# Designing a minibinder against a clostridial HepT-like protein

Our target was a HepT-like domain-containing protein from Clostridia.

Target sequence: MTARERKIARLKRLISEINEDLRAIDQIAGKARALFEEVNARTGPVPDRDLMAMAAYLHHFYTGVESMFERISRQIDGGPVKAGDWHRELLRSMAVELEGLRPGVISRELMDELDEYRRFCHLFRHAYAGELRWLKMCHLAENMGDILGLLKSKMDQFKTFITGVIEELEKNIE

Starting minibinder: MTGMEKMAEFLLGEVERRTGDKELAERARRALERDPDFINGLNDFHVTEDVEKFKRLVEEALQ

Co-folded model of the target and the binder:
Amino acid sequence: MTARERKIARLKRLISEINEDLRAIDQIAGKARALFEEVNARTGPVPDRDLMAMAAYLHHFYTGVESMFERISRQIDGGPVKAGDWHRELLRSMAVELEGLRPGVISRELMDELDEYRRFCHLFRHAYAGELRWLKMCHLAENMGDILGLLKSKMDQFKTFITGVIEELEKNIE
Amino acid sequence: MTGMEKMAEFLLGEVERRTGDKELAERARRALERDPDFINGLNDFHVTEDVEKFKRLVEEALQ
């Protein structure tokens, strides 16, 4: 198998893996939406179990998105370098065109929206053991479906870029 | 107790609550102690509720 044929196979595999990532992320978002609607339909204090369940969904949603970006970085960018604040650097890199390699994977606006989820995950990773509050999470939970819709749209555009690269490589084999 | 430790305890508790299987939850705890990345299996169960898949993931992590 030639180097060009290996690159084609790698890019096709990347598209399939992105699709799998998005399906898993969509399932998480569905669970978070269902819980958000249940909590909003009730009056009174939010039970601790619902607070923890939502925190878990928020964390899982972002780590799923981050894993997809890490896959892109690994397969196209030659990264990420897991040092320092690599979570933040990976997210920021997805909004930047890498000349000669790929366009921006997401817009700056979407990066800013996802950064709020990254910051939530940061609290769990490094220091926070404080009280979870619905008011701190409800914005993230409420907006998750819209953020996922925008992400899917951007990923469709990015997959179209990958397909274009594959087609050019296939023409040049001949 | 960090947020990640609280989440792990919550997710392990959900295993026992949803399955009624205290032994499965204890085995999942051992899997997590052995490999922190097993949190991914716990999160998968929390979303999918696929008990048979989860049991396989626990067994694989304890091998």

Every structure and outcome here is a computed prediction, and none has been checked by experiment.

## 1. Leu11→Tyr and Glu14→Gly

Leu11→Tyr and Glu14→Gly were expected to weaken binding greatly compared with the baseline, our best design so far, which here was the starting one. In the binder's first helix, Leu11 had grazed the target's Ala56, and Glu14 its Arg49. The variant could not be placed reliably on the target. Tyrosine adds bulk, while glycine removes a charge and tends to destabilize helices, so either edit could have been responsible.

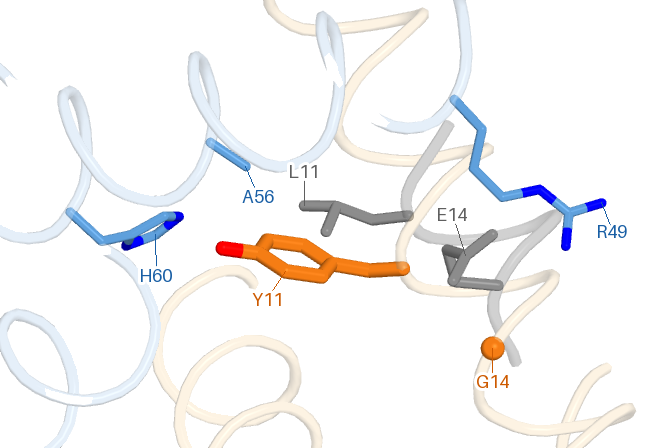
Leu11→Tyr and Glu14→Gly near the target's Arg49, Ala56 and His60, with old side chains in gray, new ones in orange and target residues in blue. Here and below, any dashes link polar atoms that lie close in one sampled model; the text goes by what most predictions agree on, which may be fewer bonds.

## 2. Asn43→Asp and Asp44→Asn

With Asn43→Asp and Asp44→Asn, predicted affinity fell far below the baseline. This swap moved a negative charge one position along the binder's third helix. As before, residue 43 rested against the target's His60 and residue 44 only brushed it. Elsewhere, the binder's Lys6 met the target's Met52, its Arg17 stopped packing against the target's Arg49, and its Arg18 came near that same positive charge. The repulsion may have hurt, though the local contacts explained little.

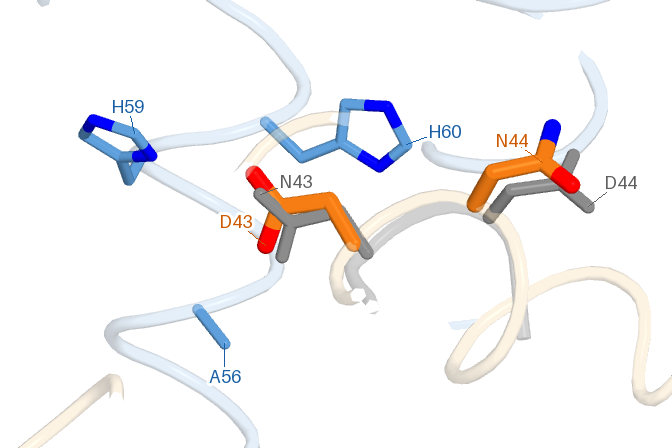
Asn43→Asp and Asp44→Asn beside the target's Ala56, His59 and His60.

## 3. Leu11→Val and Arg17→Glu

In terms of predicted binding, Leu11→Val with Arg17→Glu was a large step backward. You might have expected otherwise, since the binder's Arg17, in the first helix, lay against the target's like-charged Arg49. But Glu17 found no lasting partner, while Val11 still just touched the target's Ala56.

The binder even gained contacts, with Lys6 reaching the target's Asp48 and Met52, and Asn43 hydrogen-bonding to its His59. Perhaps valine, a poorer helix former than leucine, cost more than these supplied.

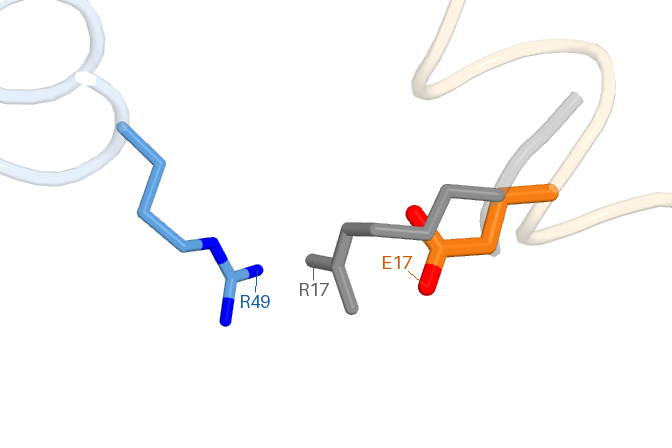
Arg17→Glu shown with the target's Arg49.

## 4. Leu11→Glu and Arg17→His

Next came Leu11→Glu and Arg17→His, and computed affinity worsened sharply. No dependable complex emerged. Histidine would have eased the repulsion from the target's Arg49, but glutamate put a charge where leucine had lain near the target's Ala56. Since Leu11 hardly touched the target, its value may have been in supporting the binder's own fold.

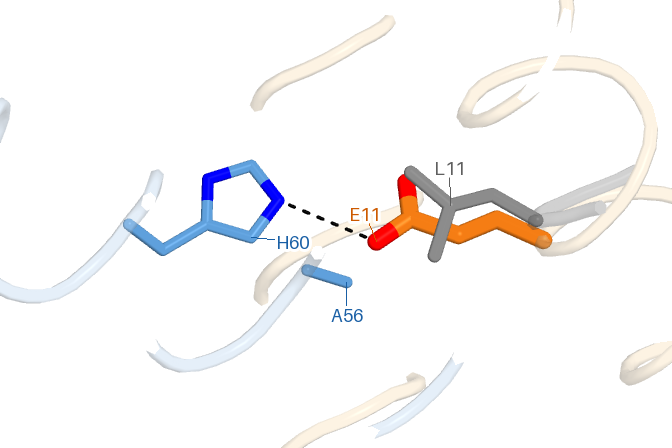
Leu11→Glu near the target's Ala56 and His60.

## 5. Phe10→Leu and Leu11→Val

The binder was altered by Phe10→Leu and Leu11→Val, and its modelled grip loosened considerably. Phe10, in the first helix, had spread its ring over the target's Arg49, Met52 and Ala53. With both side chains made smaller, the binding position became uncertain. Val11 had allowed a defined complex in variant 3, which cast some suspicion on the missing ring, although both residues remained hydrophobic.

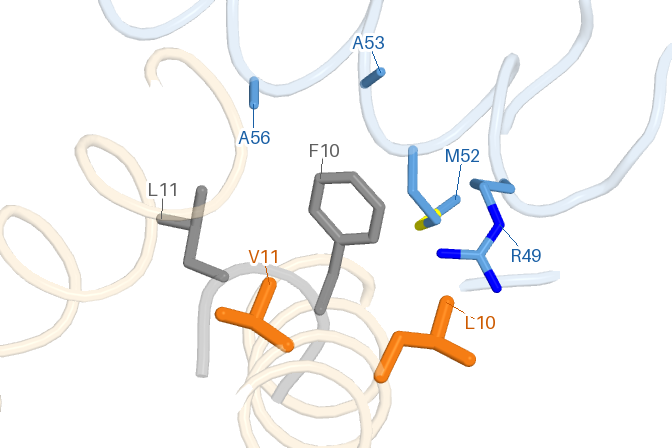
Phe10→Leu and Leu11→Val with the target's Arg49, Met52, Ala53 and Ala56.

## 6. Gly3→Lys and Val47→Ala

Gly3→Lys and Val47→Ala were predicted to weaken binding severely, and the variant had no convincing placement. Val47, in the binder's third helix, had nestled against the target's Gln27, Ile28 and Tyr57, a space alanine would fill poorly. Gly3, at the start of the first helix, had skimmed the target's Phe124, where a long lysine might not fit. We could not separate lost packing from added crowding.

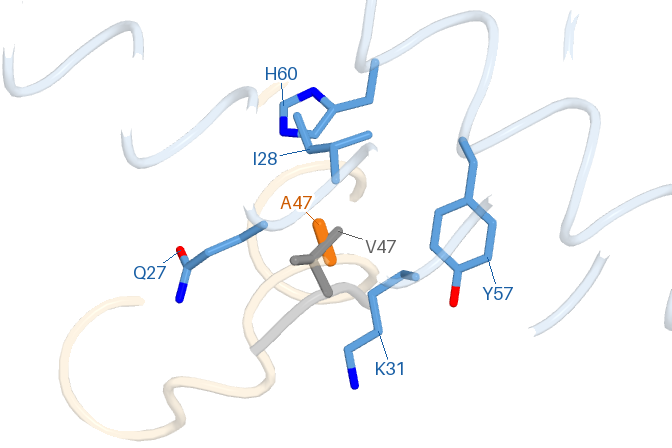
Val47→Ala among the target's Gln27, Ile28, Lys31, Tyr57 and His60.

## 7. Met7→Ser and Glu14→Arg

After Met7→Ser and Glu14→Arg, expected affinity was greatly diminished. The binder's Met7 had extended from the first helix to the target's Ala56, His59 and Phe124, a largely nonpolar surface that a small, polar serine could scarcely cover. Arg14, meanwhile, would have put another positive charge near the target's Arg49. Either might explain why no trustworthy complex formed.

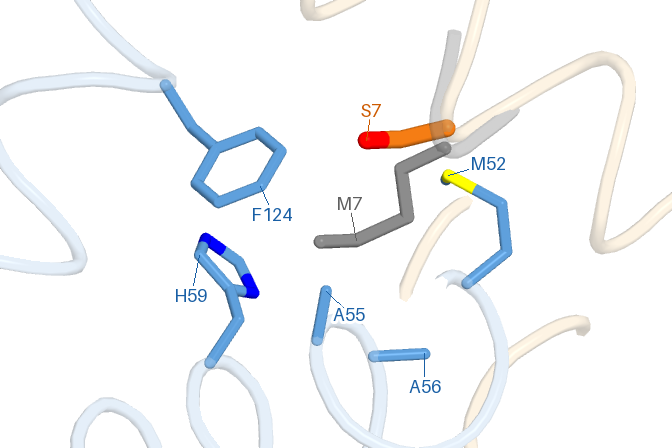
Met7→Ser, laid onto the earlier design's pose, with the target's Met52, Ala55, Ala56, His59 and Phe124.

## 8. Asn43→Glu and Gln63→Ser

For predicted binding, Asn43→Glu with Gln63→Ser was an improvement, and this variant became the baseline. Where the binder's Asn43 had simply leaned on the target's His60, Glu43 packed against both His59 and His60 and hydrogen-bonded to them. Its extra length plausibly brought the carboxylate within reach of the histidines.

The binder's Lys6 also gained a salt bridge to the target's Asp48 and contact with its Met52, while the binder's Arg17 stopped packing on the target's Arg49. Residue 63, at the binder's tail, had no lasting target contact in either form, so Glu43 was the likelier contributor, though it was not tested alone.

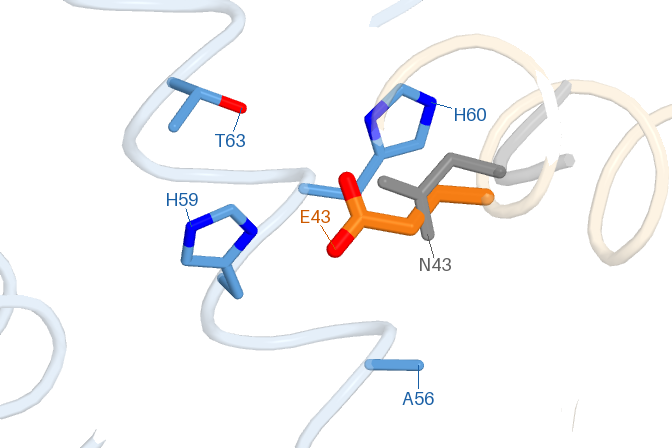
Asn43→Glu with the target's Ala56, His59, His60 and Thr63.

## 9. Arg17→Trp and Asp44→Glu

We then had Arg17→Trp and Asp44→Glu, which worsened predicted affinity. The binder's Trp17 packed against the target's Arg49, replacing a repulsion, and Glu44 remained at the fringe of the target's His60. At the far end of the first helix, however, the binder's Gly3 lost a backbone hydrogen bond to the target's Ala127, and its Lys6 let go of the target's Asp48 and Ala129. An attractive local contact may have come at the price of shifting the helix.

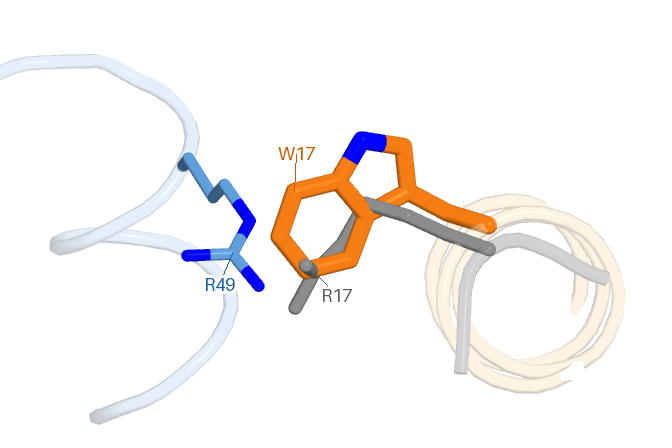
Arg17→Trp beside the target's Arg49.

## 10. Phe10→Leu and Asn40→Asp

Changing the binder by Phe10→Leu and Asn40→Asp left its computed grip much looser, with no reliable bound arrangement. Asn40, in the third helix, had lightly touched the target's His59, His60 and Thr63, and aspartate added a charge there. Leu10 again removed the ring from the target's Arg49, Met52 and Ala53. Seeing the same outcome with a different companion edit strengthened the case for an aromatic residue at position 10.

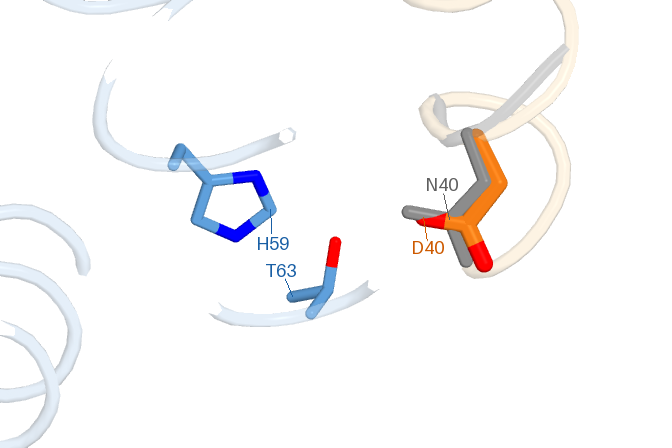
Asn40→Asp, superimposed on the earlier design's pose, near the target's His59 and Thr63.

## 11. Lys6→Phe and Glu43→Met

Lys6→Phe and Glu43→Met were expected to reduce binding substantially. Both kept their packing, Phe6 against the target's Met52 and Ala129, and Met43 against its His59 and His60. What disappeared was polar: the salt bridge to the target's Asp48, the hydrogen bonds to its histidines, and a backbone hydrogen bond from the binder's Met4 to the target's Phe124. Apparently, covering the same residues with hydrophobic side chains was not enough.

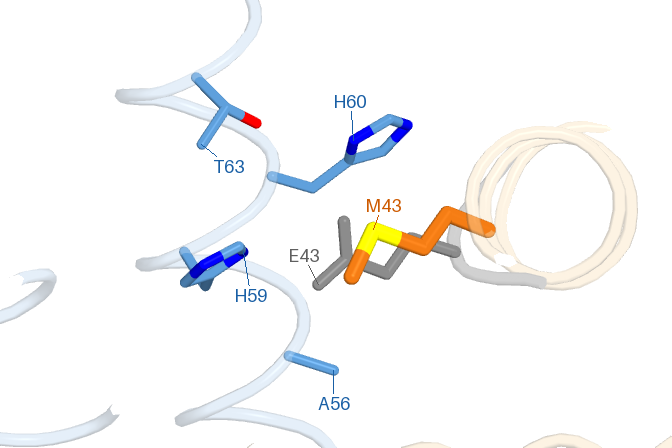
Glu43→Met with the target's Ala56, His59, His60 and Thr63.

## 12. Thr2→Ser and Phe54→Leu

With Thr2→Ser and Phe54→Leu, predicted affinity rose above the baseline, and both edits were carried forward. Thr2, near the binder's N-terminus, had brushed the target's Arg125, His126, Ala127 and Ala129, whereas Ser2 brushed Tyr128 and Ala129. Position 54, in the binder's fourth helix, made no steady target contact before or after.

The binder actually lost backbone hydrogen bonds from Met1 and Gly3 to the target's Ala129 and Ala127, along with the salt bridge from Lys6 to the target's Asp48. The contacts therefore did not explain the gain, which may have come from within the binder's fold.

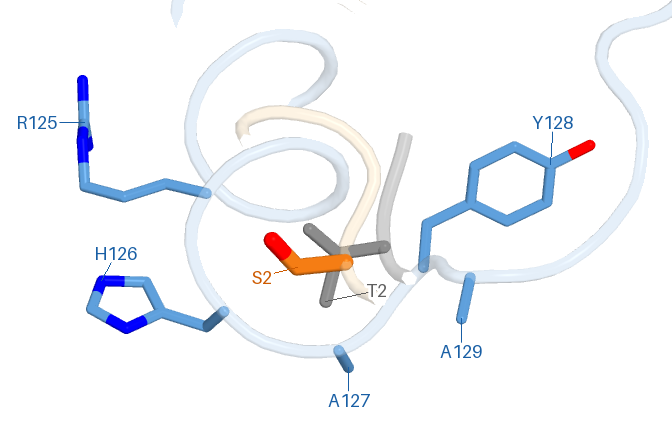
Thr2→Ser alongside the target's Arg125, His126, Ala127, Tyr128 and Ala129.

## 13. Phe10→Tyr and Asp44→Thr

In predicted binding, Phe10→Tyr with Asp44→Thr was a step forward and gave us a new baseline. The binder's Tyr10 kept a ring on the target's Met52 and Ala53, though it no longer packed against Arg49. Thr44, like the aspartate before it, only grazed the target's His60. Tyrosine fitted the idea that this patch suits a flat aromatic group, but with no new contact to point to, we could not assign the gain to either edit.

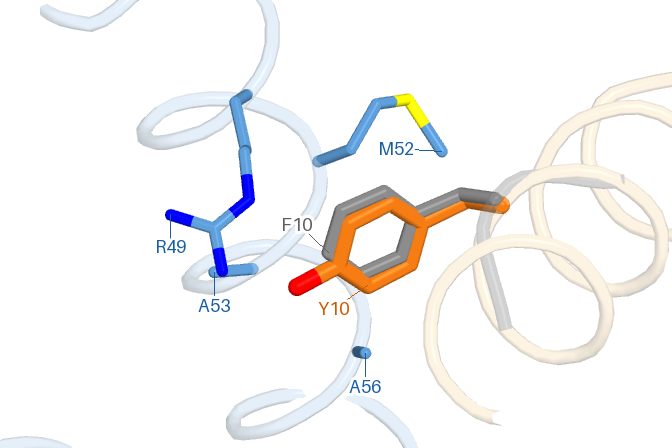
Phe10→Tyr with the target's Arg49, Met52, Ala53 and Ala56.

## 14. Met1→Ala and Glu43→Ile

Met1→Ala and Glu43→Ile followed, and modelled affinity dropped steeply. The binder's Met1 had made only glancing contact with the target's Tyr128 and Ala129. Glu43, in this baseline, had hydrogen-bonded to the target's His59 and packed on its His60. The variant found no credible position, probably because isoleucine's branched, nonpolar side chain could not supply that bond.

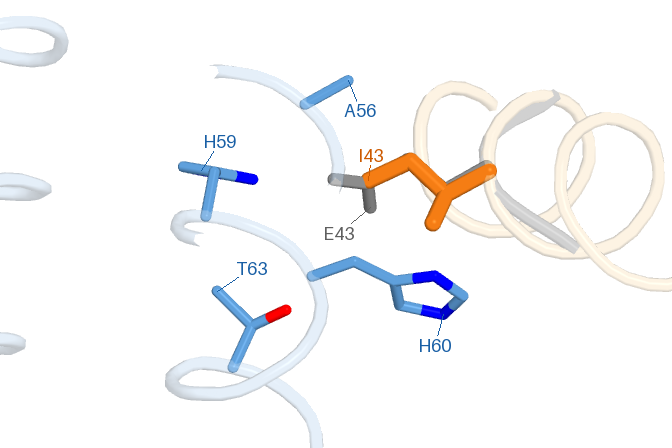
Glu43→Ile, laid onto the earlier design's pose, with the target's Ala56, His59, His60 and Thr63.

## 15. Ser2→Arg and Glu43→Asp

Ser2→Arg and Glu43→Asp loosened the binder's predicted hold markedly. Ser2 had skimmed the target's Ala127 and Tyr128, and Arg2 now hydrogen-bonded to the backbone of its His126. The binder's Met1, Lys6 and Tyr10 also picked up contacts with the target's Ala129, Met52 and Ala56, respectively.

Asp43 stayed on the target's His60, with a backbone hydrogen bond, but lost the bond to His59. Aspartate has glutamate's charge and is one carbon shorter, which suggested that reach mattered here.

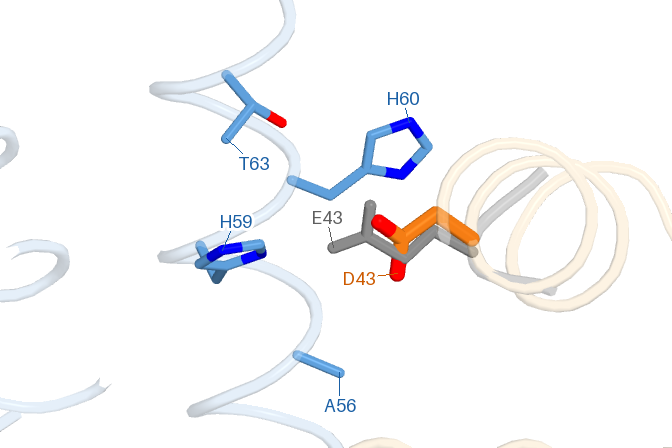
Glu43→Asp with the target's Ala56, His59, His60 and Thr63.

## 16. Met4→Phe and Met7→Leu

Met4→Phe and Met7→Leu were expected to leave binding about as it was, and the baseline stood. In the binder's first helix, Phe4 kept the target's Phe124 but gave up His59. Leu7 kept the target's Ala56 and His59 but gave up Ala55 and Phe124. Meanwhile, the binder's Tyr10 reached the target's Ala56, and its Glu43 bonded to the backbone of the target's His60. Between them, the new hydrophobic residues still covered most of the patch, which may be why they were tolerated.

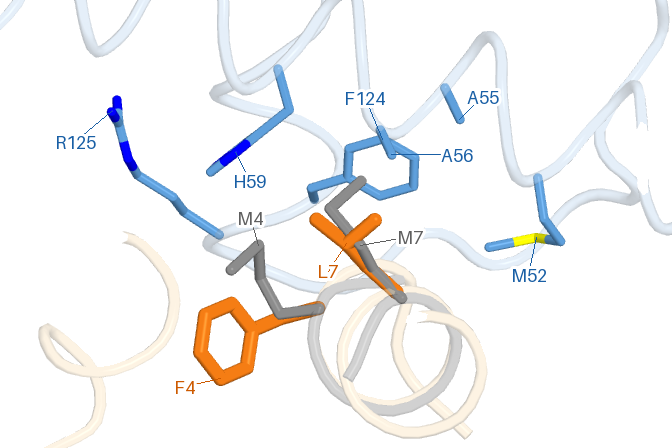
Met7→Leu and Met4→Phe with the target's Met52, Ala55, Ala56, His59, Phe124 and Arg125.

## 17. Asn40→His and Glu43→Asp

Under Asn40→His and Glu43→Asp, computed affinity ended up far below the baseline. The binder's His40 lost the light touch that asparagine had made with the target's His60. Asp43 still packed on that histidine, but again made no hydrogen bond to the target's His59. The repeated pattern supported the inference that aspartate was too short.

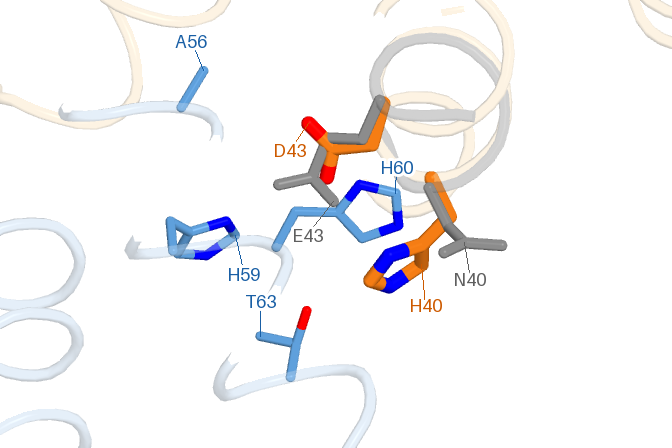
Glu43→Asp and Asn40→His near the target's Ala56, His59, His60 and Thr63.

## 18. Met7→Asp and Glu43→Pro

As for predicted binding, Met7→Asp with Glu43→Pro was a major setback, and no believable complex remained. Aspartate put a charge where the binder's Met7 had packed against the target's Ala55, Ala56, His59 and Phe124. Proline removed the side chain that bonded to the target's His59, and could also have distorted the binder's third helix. Either change might have been enough.

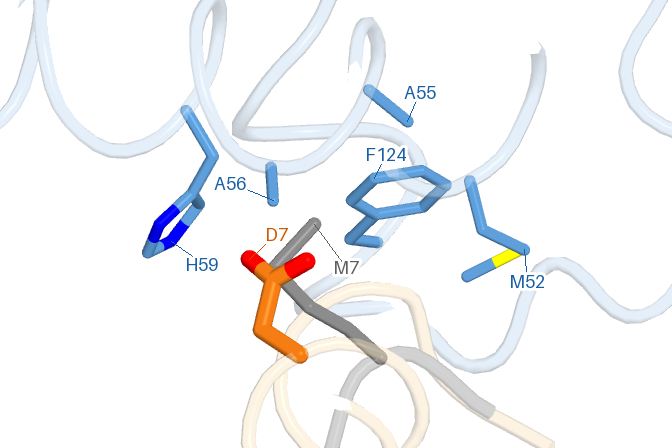
Met7→Asp, superimposed on the earlier design's pose, with the target's Met52, Ala55, Ala56, His59 and Phe124.

## What this target wants from a binder

The best design was variant 13, which carried Thr2→Ser, Phe10→Tyr, Asn43→Glu, Asp44→Thr, Phe54→Leu and Gln63→Ser. It was predicted to bind far better than the starting design, with a confidently modelled interface.

Final sequence: MSGMEKMAEYLLGEVERRTGDKELAERARRALERDPDFINGLETFHVTEDVEKLKRLVEEALS

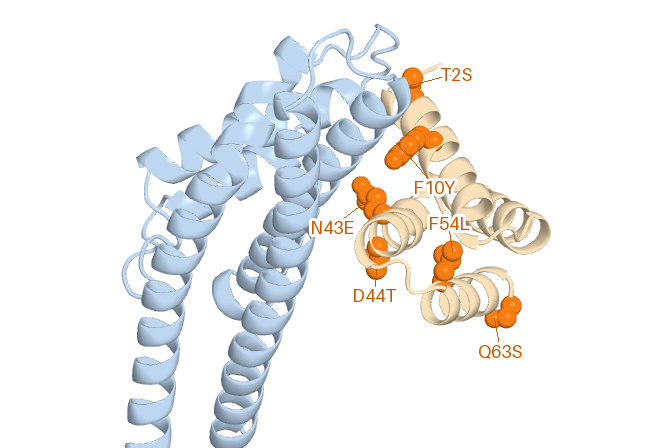
The whole final complex, with the target in pale blue, the binder in pale orange and side chains that differ from the start as orange spheres.

Because the edits came in pairs, the lessons are inferences. On the binder's first helix, the predictions favored sizeable hydrophobic residues at positions 4 and 7, covering the target's Ala55, Ala56, His59 and Phe124, and an aromatic ring at position 10, over its Met52 and Ala53. They also favored keeping the binder's Leu11, along with Glu14, which ended in a salt bridge with the target's Arg49. The binder's Lys6 bonded to the backbone of the target's Ala129, and its salt bridge to the target's Asp48 appeared dispensable.

On the third helix, the clearest predicted preference was for glutamate at position 43, long and polar enough to hydrogen-bond to the target's His59 while resting on His60. The binder's His46, never varied, lay against the target's Ala53 and Tyr57, and its hydrophobic Val47 against the target's Gln27, Ile28 and Tyr57.

The predictions argued against small polar or charged residues at binder position 7, leucine at 10, alanine at 47, and aspartate, proline or hydrophobic residues at 43. They also urged caution over apparently easy repairs: the binder's Arg17 and Arg18 remained near the target's like-charged Arg49, yet every variant that replaced Arg17 was predicted to bind less well.